# Fitting a nanobody to the surface of NsrR

The site considered here on NsrR, a nitrite-sensitive transcriptional repressor from Gammaproteobacteria, poses a problem of mixed chemistry. Its loops offer nonpolar side chains and exposed backbone, bordered by lysines and arginines. A binder must cover the nonpolar surface while leaving the polar groups with partners or access to water.

Target sequence: MRITSFTDYSLRTLMYLANLPADQLSSIKEVSTFYNISQNHMSKVIAQLAKCGYIHTIKGKGGGISLAISPDKIRIGRVIQQLEKKLDGVDCLSSNCPLQPGCKLKIALIKAVESYITTLNEYTLADFVENNEDISYLLQLDPT

Starting nanobody sequence: EVQLVESGGGLVQAGGSLRLSCVASGISHGIDNMAWYRQPPGNERDWVATITDRGIYPADSVKGRFTVSRDNAKNTLYLQMNSLEPEDTATYYCWDIELGIWGQGTLVTVSS

Predicted complex (target, then binder):
Amino acid sequence: MRITSFTDYSLRTLMYLANLPADQLSSIKEVSTFYNISQNHMSKVIAQLAKCGYIHTIKGKGGGISLAISPDKIRIGRVIQQLEKKLDGVDCLSSNCPLQPGCKLKIALIKAVESYITTLNEYTLADFVENNEDISYLLQLDPT
Amino acid sequence: EVQLVESGGGLVQAGGSLRLSCVASGISHGIDNMAWYRQPPGNERDWVATITDRGIYPADSVKGRFTVSRDNAKNTLYLQMNSLEPEDTATYYCWDIELGIWGQGTLVTVSS
Repeated sequence: MRITSFTDYSLRTLMYLANLPADQLSSIKEVSTFYNISQNHMSKVIAQLAKCGYIHTIKGKGGGISLAISPDKIRIGRVIQQLEKKLDGVDCLSSNCPLQPGCKLKIALIKAVESYITTLNEYTLADFVENNEDISYLLQLDPT
Repeated sequence: EVQLVESGGGLVQAGGSLRLSCVASGISHGIDNMAWYRQPPGNERDWVATITDRGIYPADSVKGRFTVSRDNAKNTLYLQMNSLEPEDTATYYCWDIELGIWGQGTLVTVSS
């Protein structure tokens, strides 16, 4: 099972913002430049993260983007579940299976996806960013 | 085991006010990081406002008209809706961001 590039960029964006001071805003340009991703693609990522409630956007001059929730309260599995609409393990809408209700394979795949999400929910965003001094250097955050 | 139950929906005239409640039960971490969403008839679920340990963040479409608050002693999230317009007609849901669970929804209808 592989997450989409959209979800990957979303997680990277959250990690980038989590390494910023709580009062510091960033921008689509800063994050897209850091990860070498098109601003058009990043703009879609930011819009979706804002709709999910993970980030706050401030429009206009002096505006930007920041985390809306403390990193230790952002569960990785929840982020993936919110962003990956096809994590049900099987796409029965394209299947003409006449025994779809109670299909044992479908039930097993749904259970596997639930286990995948449960495992990732053992981790918060903070678990991946706060214990690495090098992440601040890699993000080129201005100490001055 | 964990449940979110919205209430307070109903029919209201344009320009009126309504207060929605979302009562949480079975939640050990409390209601610190919650959101309100709404689903207009025939449309996708749309973000309304978020309340977190960092602040309160309304969507632009409701900023200045809707206010989010919570009562931790009652495990209850509130949405105060003022200056209601027909486009505010929707089923309103509360969402626990940490657990990833939705409430059942409460219907709000704003008549012209």

Residues are numbered sequentially along each chain, not by an antibody scheme. All structures and outcomes come from computational prediction and assessment of the interface, not from measurement.

The nanobody initially uses both its framework and its binding loops, CDR1, CDR2 and CDR3. Each step applies one or more swaps to the running best.

## 1. I31L

In complex with the target, the I31L variant is predicted to be about neutral for affinity. Neither isomer makes a lasting target contact from this CDR1 position, which probably explains the indifference. The starting design remains the running best.

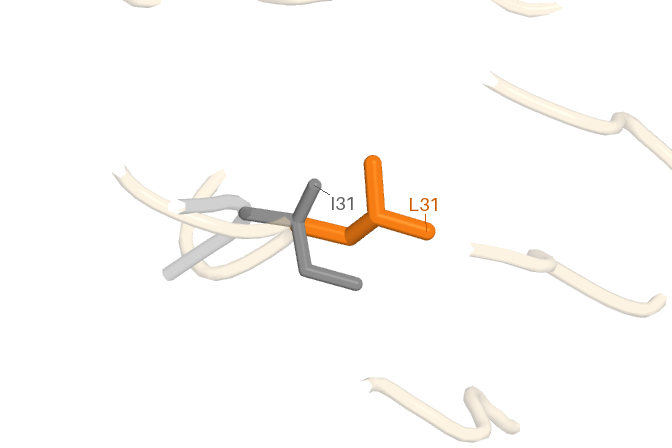
I31L, with the old side chain gray and the new one orange; target residues, blue in close-ups, are too distant to appear here. Each close-up shows one of several predicted models, with close polar atoms joined by dashes; the text counts only contacts that most of the models share.

## 2. R54F

Against the running best, R54F loses on predicted affinity and is dropped. In CDR2, phenylalanine keeps arginine's contacts with target Ala68 and Ile69 and adds Ser70, while binder Asp32 and Asp53 gain salt bridges to target Lys73. These gains do not explain the loss, though a rigid ring may suit this partly polar loop less than a flexible, charged chain.

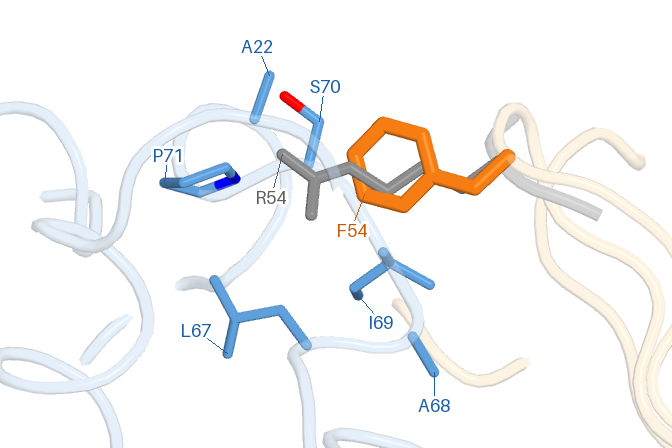
R54F beside target Leu67, Ala68, Ile69 and Ser70.

## 3. D53Y, R54T and L99G

The computed outcome of D53Y, R54T and L99G is a large loss of binding. Beforehand, binder Asp53 hydrogen-bonds to target Ser70, binder Arg54 lies against target Ala68 and Ile69, and the backbone of CDR3 Leu99 bonds to target Arg78. The variant cannot be placed reliably, so its contacts are unknown, and it is discarded.

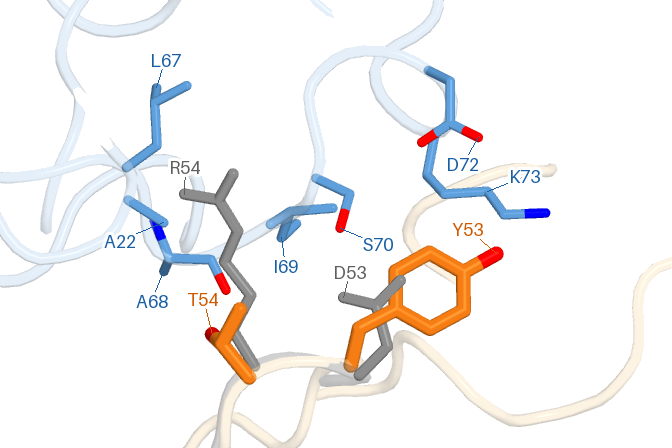
R54T and D53Y laid onto the earlier pose, near target Ala68, Ile69, Ser70 and Lys73.

## 4. N33Y, E98N and L99Y

Together, N33Y, E98N and L99Y are predicted to reduce affinity greatly, and none is kept. They enlarge CDR1 Asn33 beside target Ile69, neutralize CDR3 Glu98 beside target Lys73, and add a ring near target Arg78. Crowding or lost charge attraction could be responsible, but no dependable binding geometry emerges.

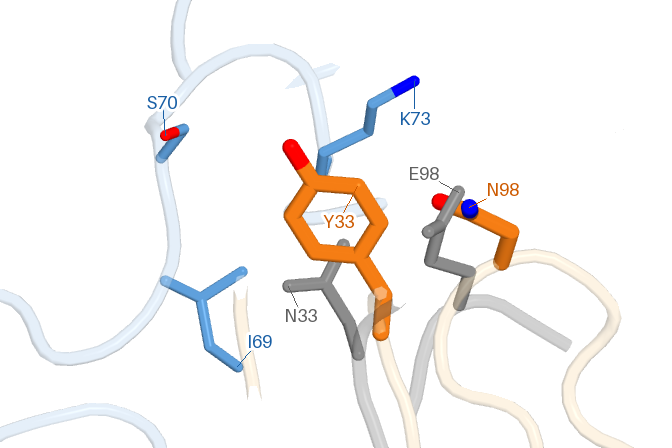
E98N and N33Y with target Ile69, Ser70 and Lys73.

## 5. I97Y

Against the running best, I97Y wins on predicted affinity. Like isoleucine, the CDR3 tyrosine rests against target Tyr54 and Ile69, but it also hydrogen-bonds to the backbone of target Cys52. Binder Trp47 gains contact with target Gly53, while binder Glu98 leaves target Lys73. The likely benefit is a polar anchor added without sacrificing nonpolar contact. Tyr97 is carried forward.

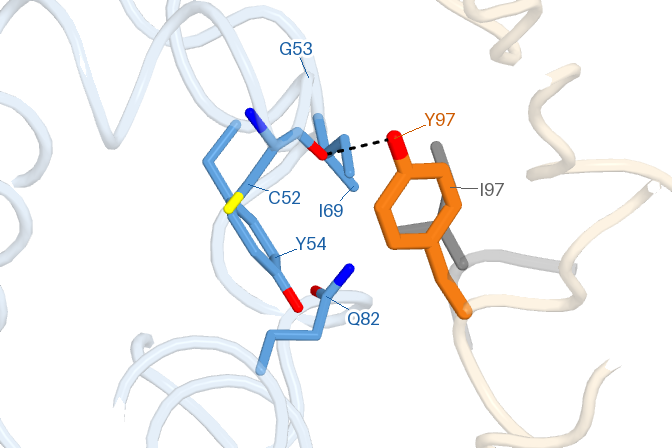
I97Y among target Cys52, Gly53, Tyr54, Ile69 and Gln82.

## 6. Y57L, W95Y and L99A

The modelled result of Y57L, W95Y and L99A is a large loss of binding, so the running best stands. Each swap shrinks a binder residue: CDR2 Tyr57 against target His56 and Ala68, CDR3 Trp95 against target Gln82, and Leu99 beside target Arg78. Reduced coverage is a plausible cause, although the variant's placement is too uncertain to tell.

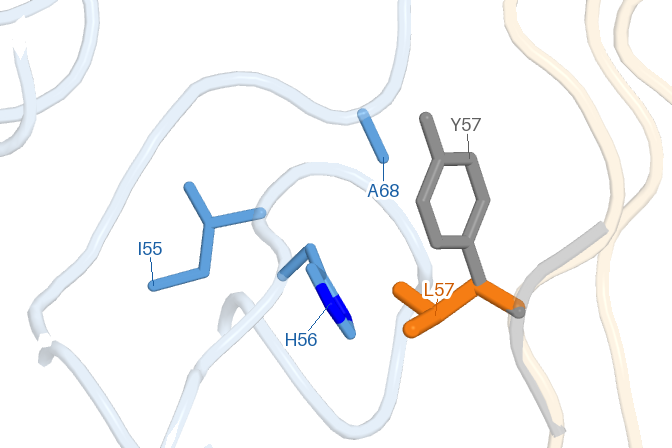
Y57L laid onto the earlier pose, beside target Ile55, His56 and Ala68.

## 7. L99K

For the bound nanobody, L99K is predicted to be an affinity-reducing swap, and it is set aside. The hydrogen bond to target Arg78 survives, as it comes from the binder's backbone. Binder Asn33 gains contact with target Lys73, while binder Arg54 loses target Ile69. Positive charge near target Arg78 may carry a cost, but the contacts give no clear explanation.

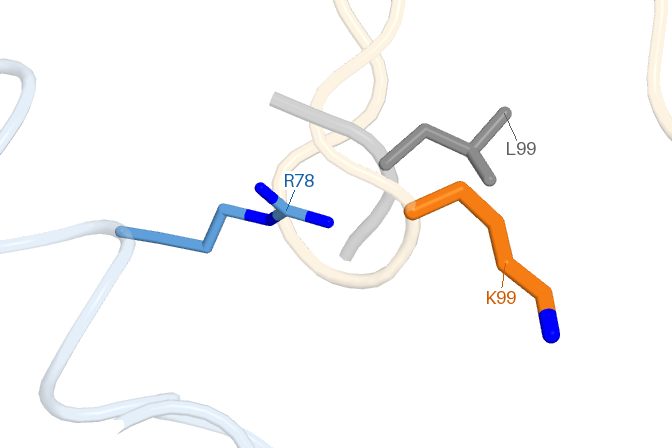
L99K beside target Arg78.

## 8. R54G, E98P and G100A

The R54G, E98P and G100A variant loses heavily to the running best on predicted affinity and is rejected. In the running best, binder Arg54 touches target Ile69 and hydrogen-bonds to target Ser70 and the Leu67 backbone; glycine removes that side chain. Proline constrains the binder backbone where Glu98 bonds to target Arg78, and alanine enlarges binder Gly100, which grazes target Arg78 and Gln81. Without a trustworthy model of the complex, the cause stays open.

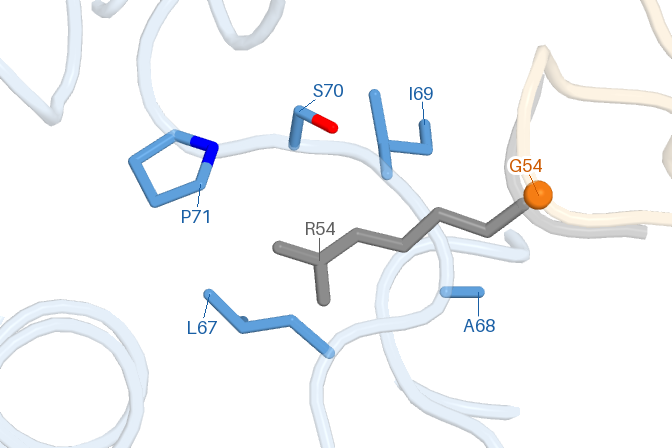
R54G laid onto the earlier pose, facing target Leu67 through Pro71.

## 9. Y57D, Y97N and L99M

The expected outcome of Y57D, Y97N and L99M is a large loss of binding. The nanobody shifts, and its Asp57 hydrogen-bonds to target His56 and Thr57 but gives up Ala68. Binder Asn97 still bonds to the target Cys52 backbone yet no longer covers Tyr54 and Ile69, and binder Met99 only brushes target Arg78. Binder Thr52 also loses its bond to target Ala68. New polar contacts apparently fail to replace aromatic packing, and the swaps are dropped.

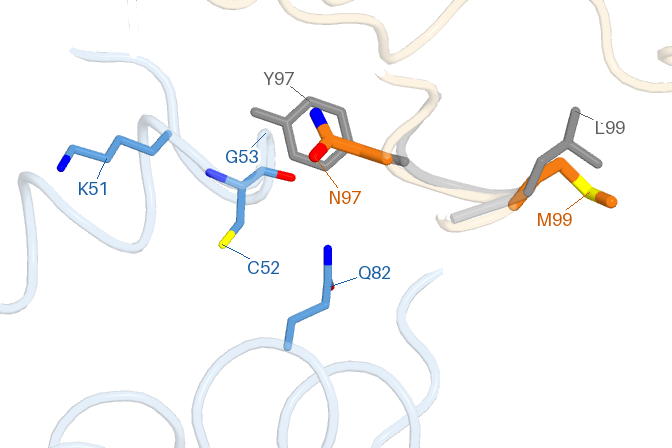
Y97N and L99M, with the old binder laid onto the new pose, near target Lys51, Cys52, Gly53 and Gln82.

## 10. N33G, R54K and G100R

In combination, N33G, R54K and G100R are predicted to reduce affinity sharply, leaving the running best unchanged. Binder Asn33 had only skimmed target Ile69 and Lys73, while binder Arg54 had bonded to target Leu67 and Ser70. Glycine may loosen CDR1, and binder Arg100 may repel target Arg78, but the new arrangement is unresolved.

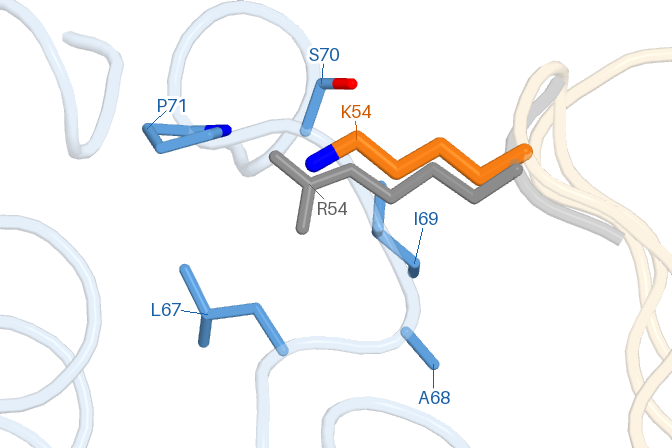
R54K laid onto the earlier pose, alongside target Leu67 through Pro71.

## 11. I31L, N33P and L99K

Against the running best, the I31L, N33P and L99K variant wins on computed affinity, and all three swaps are carried forward. Binder Pro33 settles against target Ile69 and Lys73, which asparagine hardly reached, and neighboring binder Asp32 gains a salt bridge to that lysine. Binder Leu31 still lacks a stable contact, and binder Lys99 keeps the backbone bond to target Arg78. Binder Tyr37 loses its bond to target Gln82, and binder Arg54 its contact with target Ile69.

Since I31L alone tied and L99K alone lost, proline may be helping by shaping CDR1, but no step isolates it.

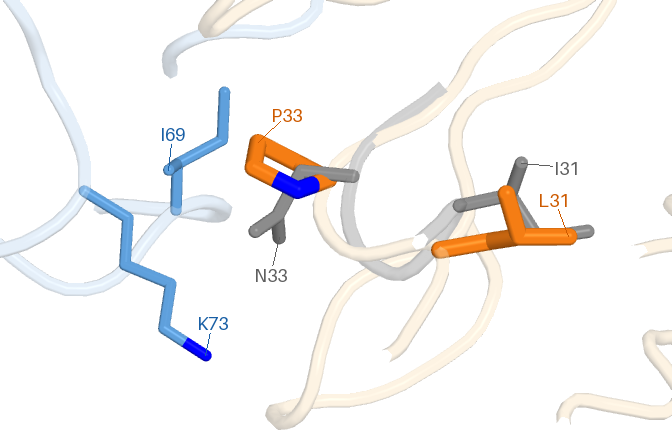
N33P and I31L with target Ile69 and Lys73.

## 12. D32E, T52L and W95Q

The predicted outcome of D32E, T52L and W95Q is a steep loss of binding, and they are not retained. Glutamate lengthens the acid paired with target Lys73, and glutamine removes the ring against target Gln82. Leucine replaces CDR2 Thr52, which bonds to the target Ala68 backbone and touches Ile69. Any of these could matter, as the variant finds no convincing position.

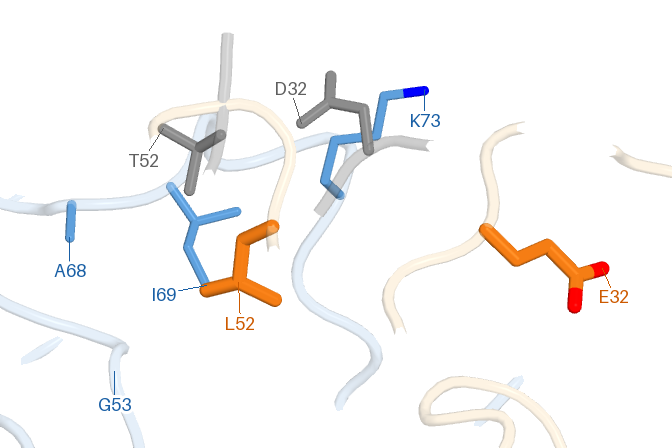
T52L and D32E with target Gly53, Ala68, Ile69 and Lys73.

## 13. D32N, T52I and G100S

For the complex, D32N, T52I and G100S are modelled as strongly affinity-reducing and are discarded. Asparagine cannot form the salt bridge to target Lys73, isoleucine lacks a hydroxyl to offer the target Ala68 backbone, and serine adds bulk near target Arg78. These explanations remain inferences, because the new contacts cannot be established.

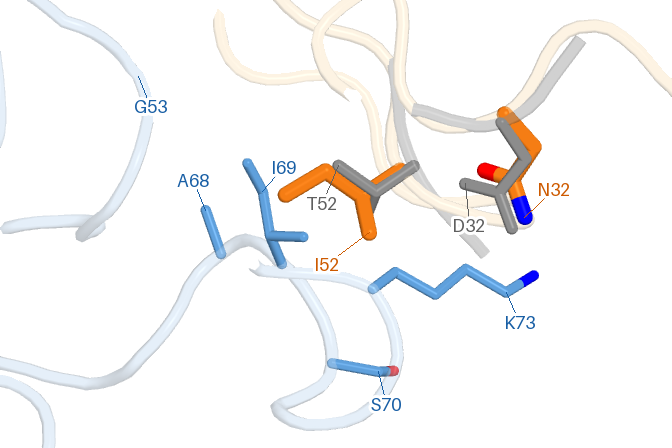
T52I and D32N laid onto the earlier pose, near target Ala68, Ile69 and Lys73.

## 14. P33I, T50M and Y57F

The P33I, T50M and Y57F variant loses on predicted affinity, and the running best stays. Binder Ile33 and Phe57 keep their predecessors' partners, and CDR2 Met50 meets target Gly53 more fully than threonine did. Elsewhere, binder Tyr97 loses its bond to target Cys52 and its contact with Ile69. Binder Asp53 gains a bond to the target Ser70 backbone but approaches the like-charged target Asp72. The cost may therefore be indirect.

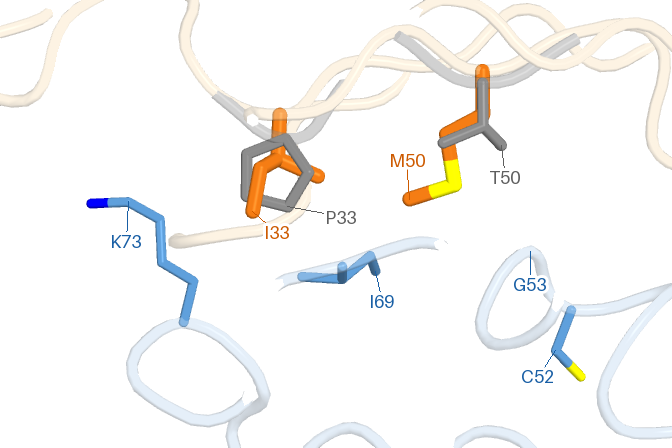
P33I and T50M with target Cys52, Gly53, Ile69 and Lys73.

## 15. S28I, T52S and R54K

The computed outcome of S28I, T52S and R54K is a gain in binding, making this the running best. Binder Ser52 preserves the bond to the target Ala68 backbone and the contact with Ile69. Binder Lys54 trades arginine's hydrogen bonds for packing along target Leu67 through Ser70. Binder Tyr37 regains its bond to target Gln82, and binder Thr50 reaches target Ile69. CDR1 position 28 has no persistent contact before or after. CDR2 may fit more closely, though the credit belongs to the set.

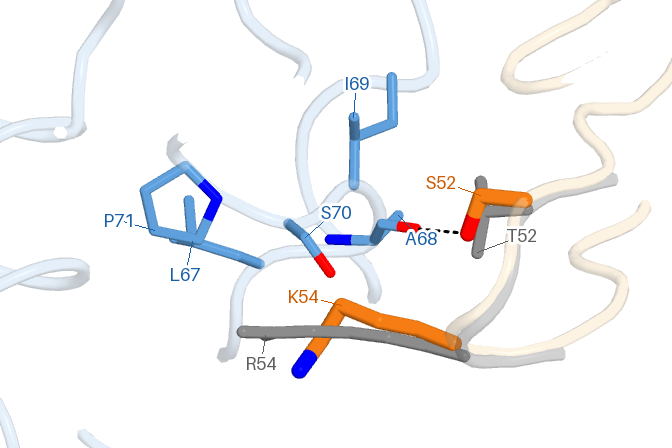
R54K and T52S against target Leu67 through Pro71.

## 16. S52T, W95L and K99R

Jointly, S52T, W95L and K99R are predicted to reduce affinity greatly and are rejected. Binder Thr52 and Arg99 keep the bonds to target Ala68 and Arg78, respectively, but binder Leu95 scarcely reaches target Gln82. Binder Thr50 loses target Ile69, and binder Lys54 loses target Leu67 and Ala68. Both the missing ring and a looser CDR2 may contribute.

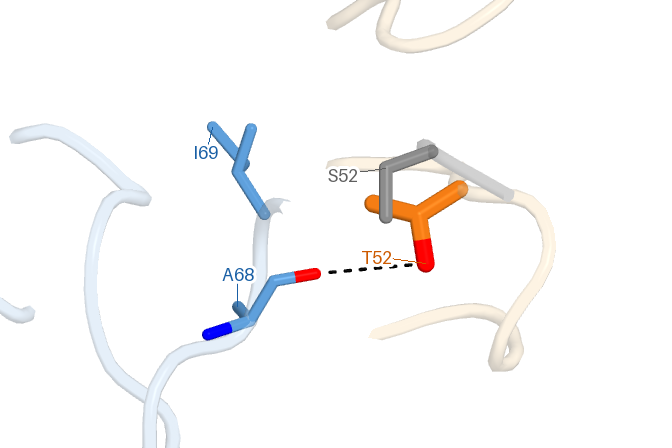
S52T beside target Ala68 and Ile69.

## What the predictions favor

The overall best design comes from step 15. It carries S28I, I31L, N33P, T52S, R54K, I97Y and L99K, and is predicted to bind far better than the start.

Final sequence: EVQLVESGGGLVQAGGSLRLSCVASGIIHGLDPMAWYRQPPGNERDWVATISDKGIYPADSVKGRFTVSRDNAKNTLYLQMNSLEPEDTATYYCWDYEKGIWGQGTLVTVSS

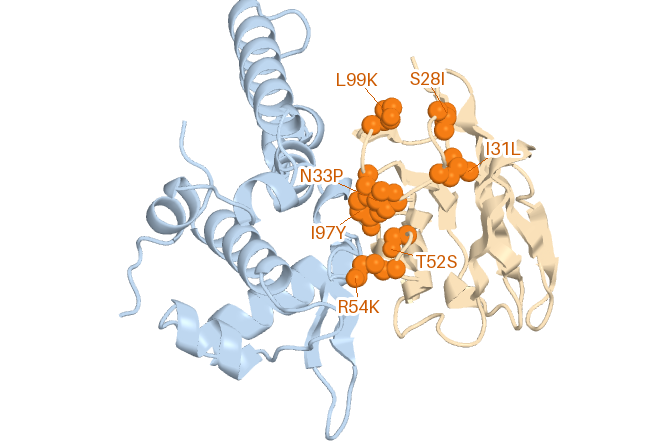
The final complex, with the target pale blue, the binder pale orange and side chains that differ from the start as orange spheres.

The predictions favor a binder that surrounds target Ile69 while hydrogen-bonding to nearby backbone. The clearest preference is tyrosine at binder position 97, the only swap to win alone. Combined swaps support proline at binder position 33, a small hydroxyl side chain at 52 and a flexible, basic one at 54, with aromatic rings retained at 57 and 95.

Around this center, binder Asp32, Glu44, Asp60 and Glu98 pair with target Lys73, Lys85, Lys59 and Arg75, respectively. Framework Tyr37 and Trp47 add hydrogen bonds and packing, and the binder backbone at 98 and 99 holds target Arg78.

The predictions disfavor phenylalanine at binder position 54, and lysine at 99 as a lone swap. They also suggest avoiding bulky aliphatic residues at 52, smaller residues at 95 and replacements for binder Asp32 or Gly100, although these cautions rest only on swaps made in combination.